Client: My target is a stress-response A/B barrel domain-containing protein from Gammaproteobacteria: MKLAKPLSLLMILAALSSAAGAKEQATDPSEQRKAHHVVIIWLKQHGDENARRQYIEGTKRLAKLPGVLAYNIGTPTAVKRKHGSHSLDGSYDIAISSTFENQQALENYLNHPVHDQVLKEVLKPLVEKYKAYDFIE

The starting minibinder, 83 residues long, is: GLSPEEREQLRALFRAYHRRKAQETAGMTAEEYEAFRAERLRRFEAGELPPEQQLEAMFDMAVGDPEMWRRVEEFFARLLAAQ

Where do they meet?

Consultant: Mainly around target residues Ala63 to Leu69, which run from a helix through a loop into a strand. The binder also reaches target Glu101, Pro113, Val114 and the N-terminal helix. Every structure and outcome here is computed rather than measured.

Client: In the first trial, does Val63Gly/Ala82Ser make the binder stick better?

Consultant: No, predicted binding is far worse. Binder Val63, in a loop, nestles against target Ala63, Val68, Leu69 and Ala70, while binder Ala82 has no steady partner. The variant has no reliable placement. Losing the valine side chain is a plausible cause, though the mutations are not separated.

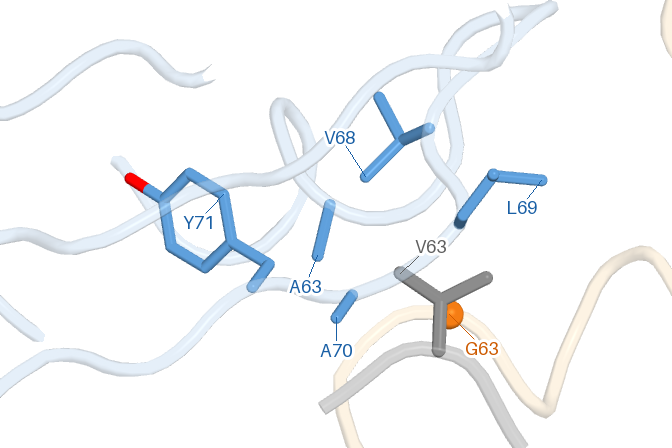
Val63Gly near target Ala63, Val68 and Leu69, with the old side chain gray, the new orange and target residues blue. Each close-up shows one of several predicted models, with close polar atoms joined by dashes; the text follows the consensus of the predictions, so the two can differ.

Client: Say whether Arg19Leu/Glu31Leu raises binding.

Consultant: It doesn't; it lowers predicted binding sharply. Binder Arg19 in helix 1 forms a salt bridge with target Glu101, and binder Glu31 grazes target Gln117. Both charges disappear and no convincing complex emerges, but either mutation could be responsible.

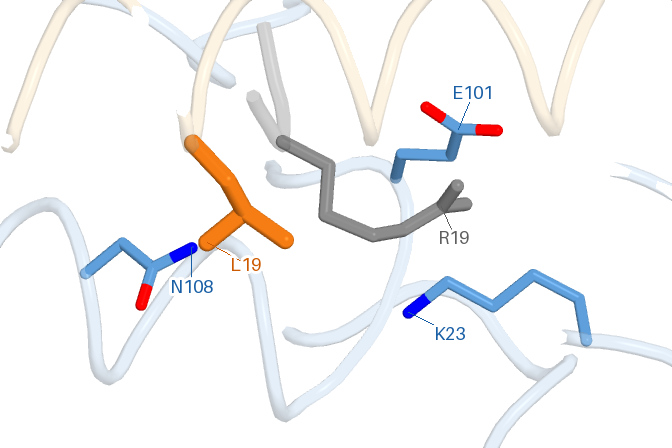
Arg19Leu with target Lys23, Glu101 and Asn108.

Client: Is Phe14Leu a gain-of-affinity mutation?

Consultant: No, it greatly reduces predicted affinity. Binder Phe14 in helix 1 rests on target Leu69, and with leucine the docking becomes uncertain. The broad ring probably covers that strand residue in a way a smaller hydrophobic group cannot.

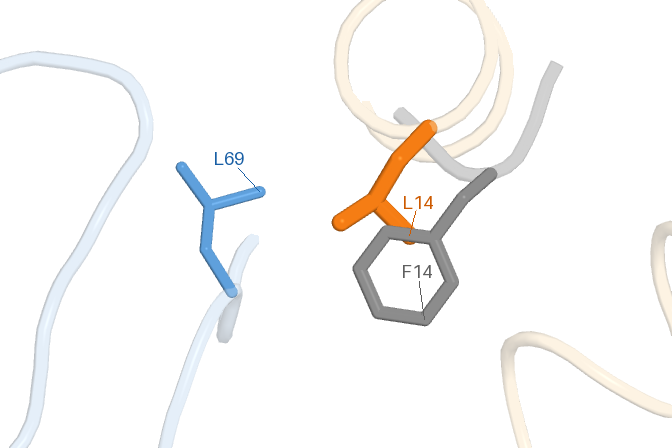
Phe14Leu with target Leu69.

Client: Is Arg43Asn deleterious to binding?

Consultant: No, it is predicted to be neutral. Neither side chain at this helix 2 position keeps contact with the target. The mutation is not carried forward.

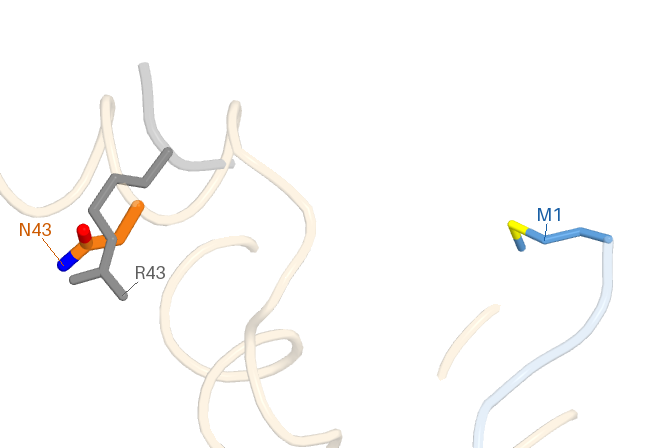
Arg43Asn with target Met1.

Client: How does Asp60Trp/Leu79Phe affect recognition?

Consultant: Predicted recognition suffers. Binder Asp60 in helix 3 makes a backbone hydrogen bond to target Lys64, and binder Leu79 brushes target Leu9. The variant's position is unresolved; added bulk at either site may disturb the fit.

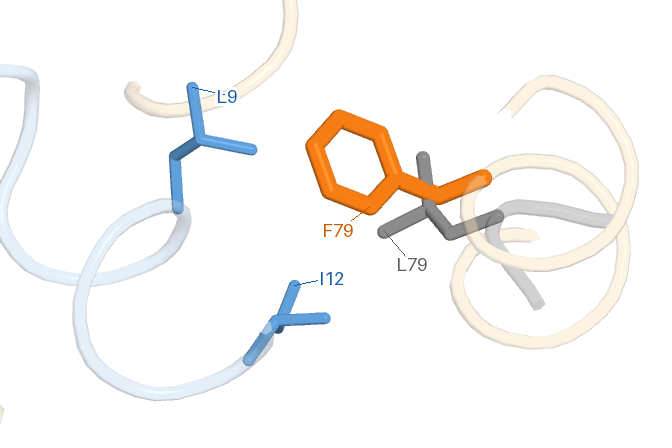
Leu79Phe with target Leu9 and Ile12.

Client: Does Val63Lys make the binder stick better?

Consultant: No, modelled binding is much worse. Valine's contacts around target Val68 and Leu69 give way to no dependable arrangement. A positive charge is probably costly to bury in this largely nonpolar patch.

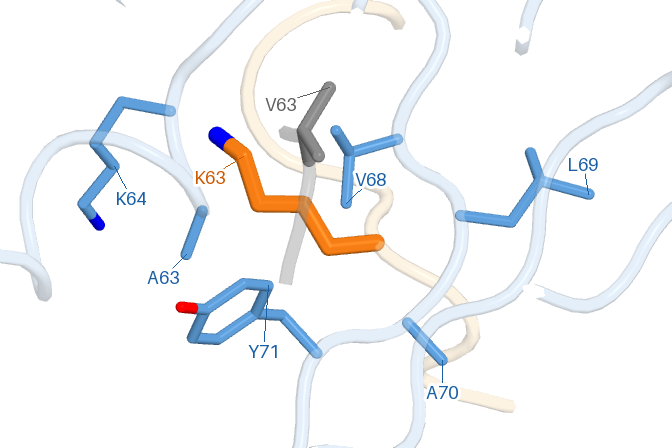
Val63Lys with target Ala63, Lys64, Val68 and Leu69.

Client: Say whether Val63Gln raises binding.

Consultant: It doesn't; predicted binding is flat, so valine stays. Glutamine keeps the backbone bond to target Lys64 and adds hydrogen bonds to the backbone of target Leu65 and Val68. However, both it and binder His18 lose contact with target Leu69. The new bonds may offset the lost packing.

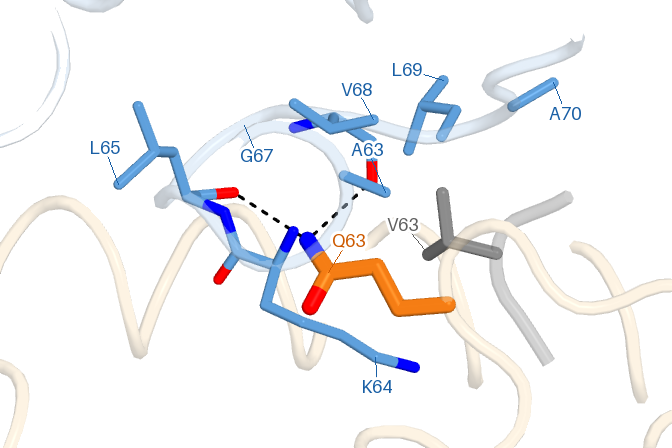
Val63Gln with target Lys64, Leu65 and Val68.

Client: Does Gln9Met/Ala30Leu gain affinity?

Consultant: No, expected affinity falls steeply. Binder Gln9 has no lasting contact, whereas Ala30 in helix 2 sits against target Pro113 and Val114. The variant finds no clear fit, perhaps because leucine needs too much room, though this trial cannot isolate that.

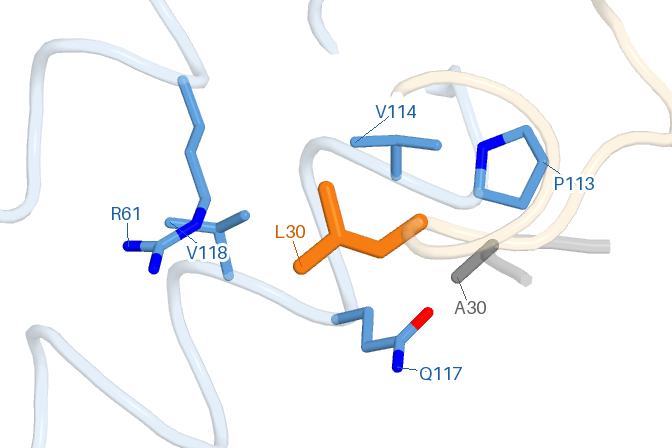
Ala30Leu with target Pro113, Val114 and Gln117.

Client: Is Ala22Ile/Glu31Gln deleterious?

Consultant: No; it is predicted to be highly advantageous, and both mutations enter the parent sequence. Binder Ala22 in helix 1 only skims target Pro66 and Gly67; isoleucine packs against both and reaches target Ala105 and Asn108. Binder Gln31 loses glutamate's faint touch on target Gln117, while binder Lys21 gains a hydrogen bond to the target's Lys64 backbone. Filling space beside the loop is the likeliest explanation, but the gain belongs to the pair.

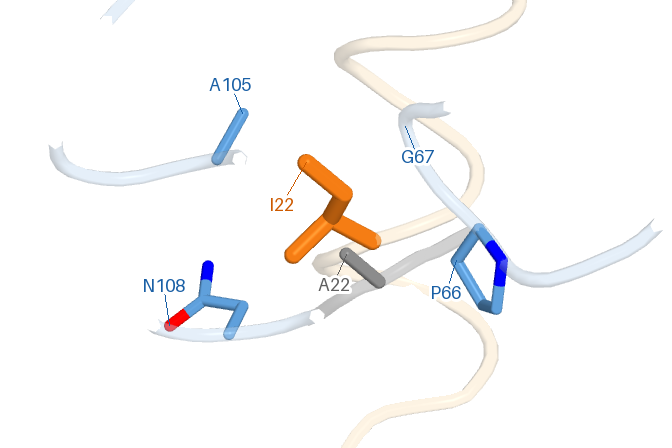
Ala22Ile with target Pro66, Gly67, Ala105 and Asn108.

Client: What does Lys21Tyr do to recognition?

Consultant: Modelled recognition suffers badly. Binder Lys21 lies along target Pro66 and bonds to the target's Lys64 backbone; tyrosine leaves the complex ill-defined. A rigid ring probably cannot do both jobs of the flexible lysine.

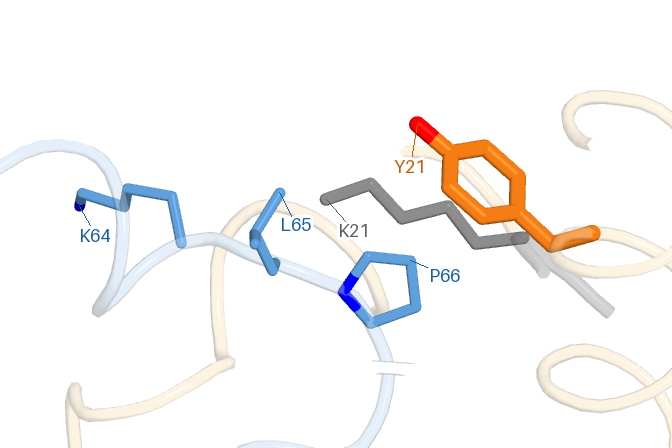
Lys21Tyr with target Lys64, Leu65 and Pro66.

Client: Does Leu13Lys/Arg19Phe improve the grip?

Consultant: No, predicted binding is far worse, with no reliable placement. Binder Leu13 normally meets target Leu13 and Leu16, and binder Arg19 pairs with target Glu101. Charge among the leucines, a ring replacing the salt bridge, or both could explain it.

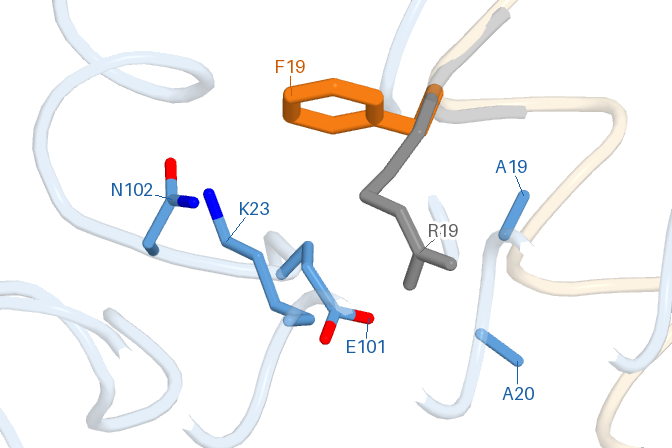
Arg19Phe, laid onto the parent's pose, with target Lys23 and Glu101.

Client: Say whether His18Gln raises binding.

Consultant: It does, by a large predicted margin, and it joins the parent sequence. Binder His18 in helix 1 leans on target Leu69. Glutamine keeps that contact, adds target Gly67, and hydrogen-bonds to the backbone of target Gly67 and Val68. Its flexible amide seems well matched to the loop's peptide groups. Binder Arg15 also no longer sits near the like-charged target Lys34, although binder Ile22 and Val63 shed some packing.

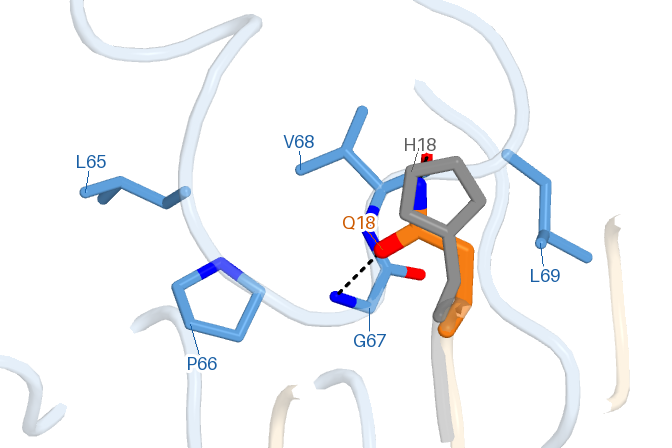
His18Gln with target Gly67, Val68 and Leu69.

Client: Does Glu52Lys/Gln83Met bring a gain in affinity?

Consultant: No, computed affinity is essentially unchanged, and neither is kept. Binder position 52 trades a glancing contact with target Leu7 for packing against target Leu16. At the binder's tail, methionine retains target Leu9 and adds Leu10. Extra contact with this helix apparently offers little.

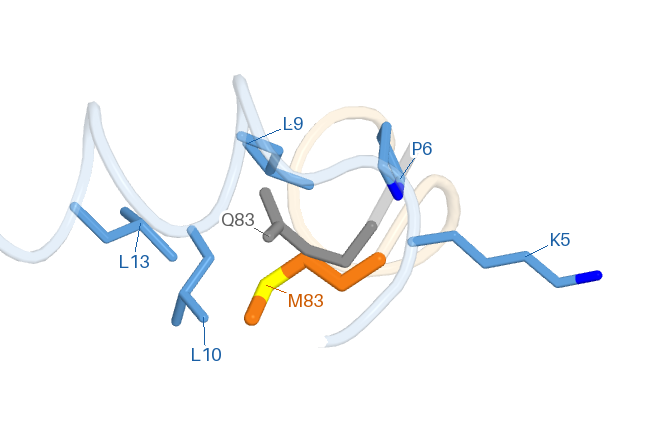
Gln83Met, with the parent laid onto the new pose, near target Leu9 and Leu10.

Client: Is Ala16Pro/Thr25Val deleterious?

Consultant: Yes, severely so in the prediction. Binder Ala16 and Thr25 lightly touch target Leu16 and Pro66 respectively, and the variant has no settled position. Such slight contacts explain little; proline may instead distort helix 1, though valine could contribute.

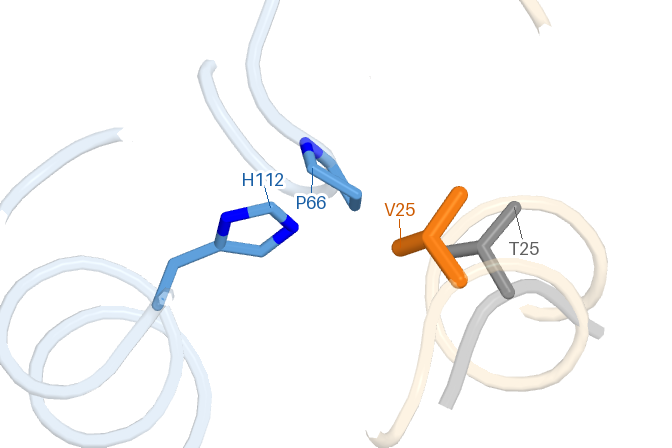
Thr25Val, laid onto the parent's pose, with target Pro66 and His112.

Client: How does recognition respond to Tyr33Leu?

Consultant: It is predicted to suffer greatly. Binder Tyr33 in helix 2 contacts target Leu65, Pro66, His112 and Val114 and hydrogen-bonds to the target's Lys64 backbone. Leucine gives no trustworthy complex, presumably because it lacks both ring and hydroxyl.

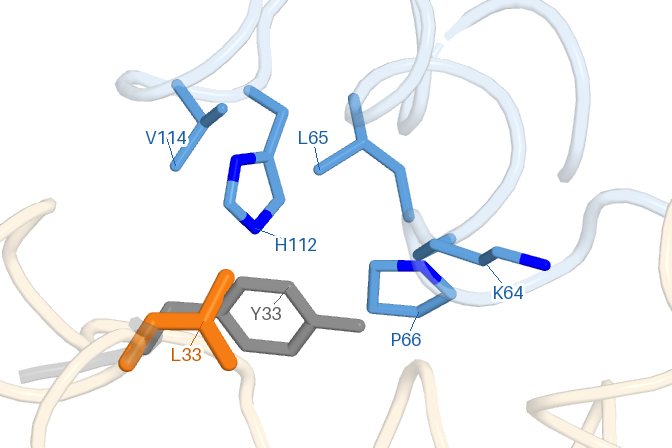
Tyr33Leu, laid onto the parent's pose, with target Lys64, Pro66 and His112.

Client: Does Gln18Phe make it stick better?

Consultant: No, modelled binding is far worse, and the docking is uncertain. Phenylalanine cannot reproduce glutamine's hydrogen bonds to target Gly67 and Val68, and may crowd the loop.

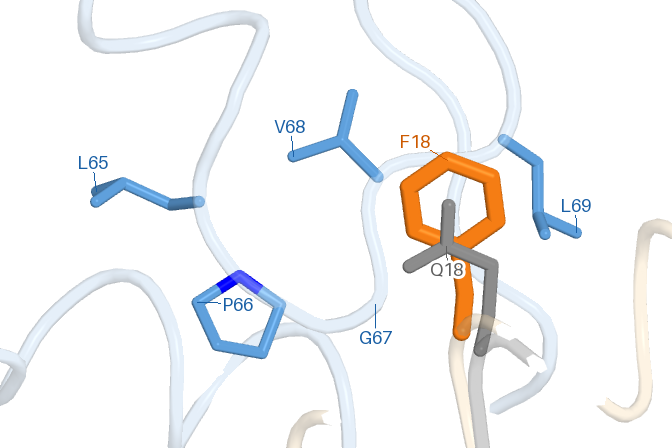
Gln18Phe, laid onto the parent's pose, with target Gly67, Val68 and Leu69.

Client: Say whether Ala30Lys/Glu52Ala raises binding.

Consultant: It doesn't; predicted binding drops heavily, leaving no clear arrangement. Binder Ala30 abuts target Pro113 and Val114, while binder Glu52 hardly reaches target Leu7. Crowding at position 30 would fit the leucine trial too, but both include a second mutation.

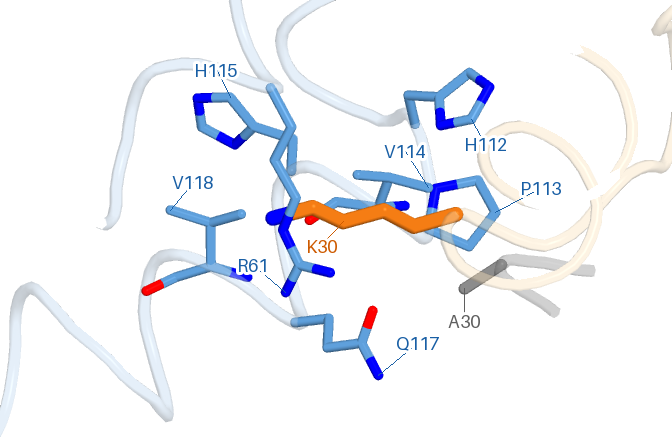
Ala30Lys, laid onto the parent's pose, with target Pro113 and Val114.

Client: Is Arg19Leu alone a gain-of-affinity mutation?

Consultant: No, predicted affinity is about the same, so arginine stays. Leucine still touches target Glu101 but loses the salt bridge and the contact with target Lys23. Binder Arg15 now pairs with that glutamate, possibly compensating. This casts suspicion on Glu31Leu in the earlier pair, although the parent sequence differs.

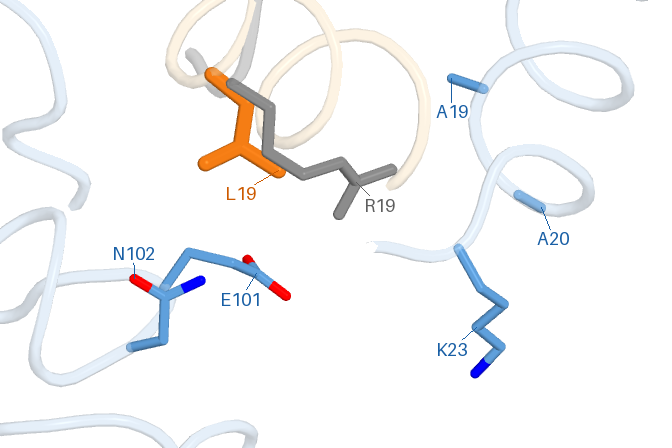
Arg19Leu with target Lys23 and Glu101.

Client: Which design is best overall?

Consultant: The one carrying His18Gln/Ala22Ile/Glu31Gln, predicted to bind far better than the start: GLSPEEREQLRALFRAYQRRKIQETAGMTAQEYEAFRAERLRRFEAGELPPEQQLEAMFDMAVGDPEMWRRVEEFFARLLAAQ

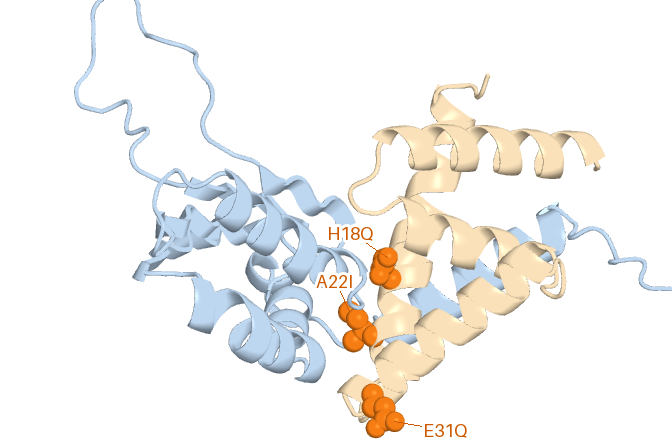
The final complex, target pale blue and binder pale orange, with side chains changed from the start as orange spheres.

Client: What does this target want from a binder?

Consultant: The predictions favor close packing and hydrogen bonds to the backbone along target Lys64 to Leu69. On the binder, that means Gln18's amide, aromatic Phe14 and Tyr33, flexible Lys21, and probably hydrophobic Ile22. Position 63 accepts valine or glutamine, position 30 probably needs to stay small, and Arg19's salt bridge looks replaceable in the final design.

They disfavor aromatic replacements for Gln18 or Lys21, leucine at 14 or 33, and lysine at 63. With less certainty, since these come from paired mutations, they also argue against glycine at 63, charge at 13 and proline within helix 1.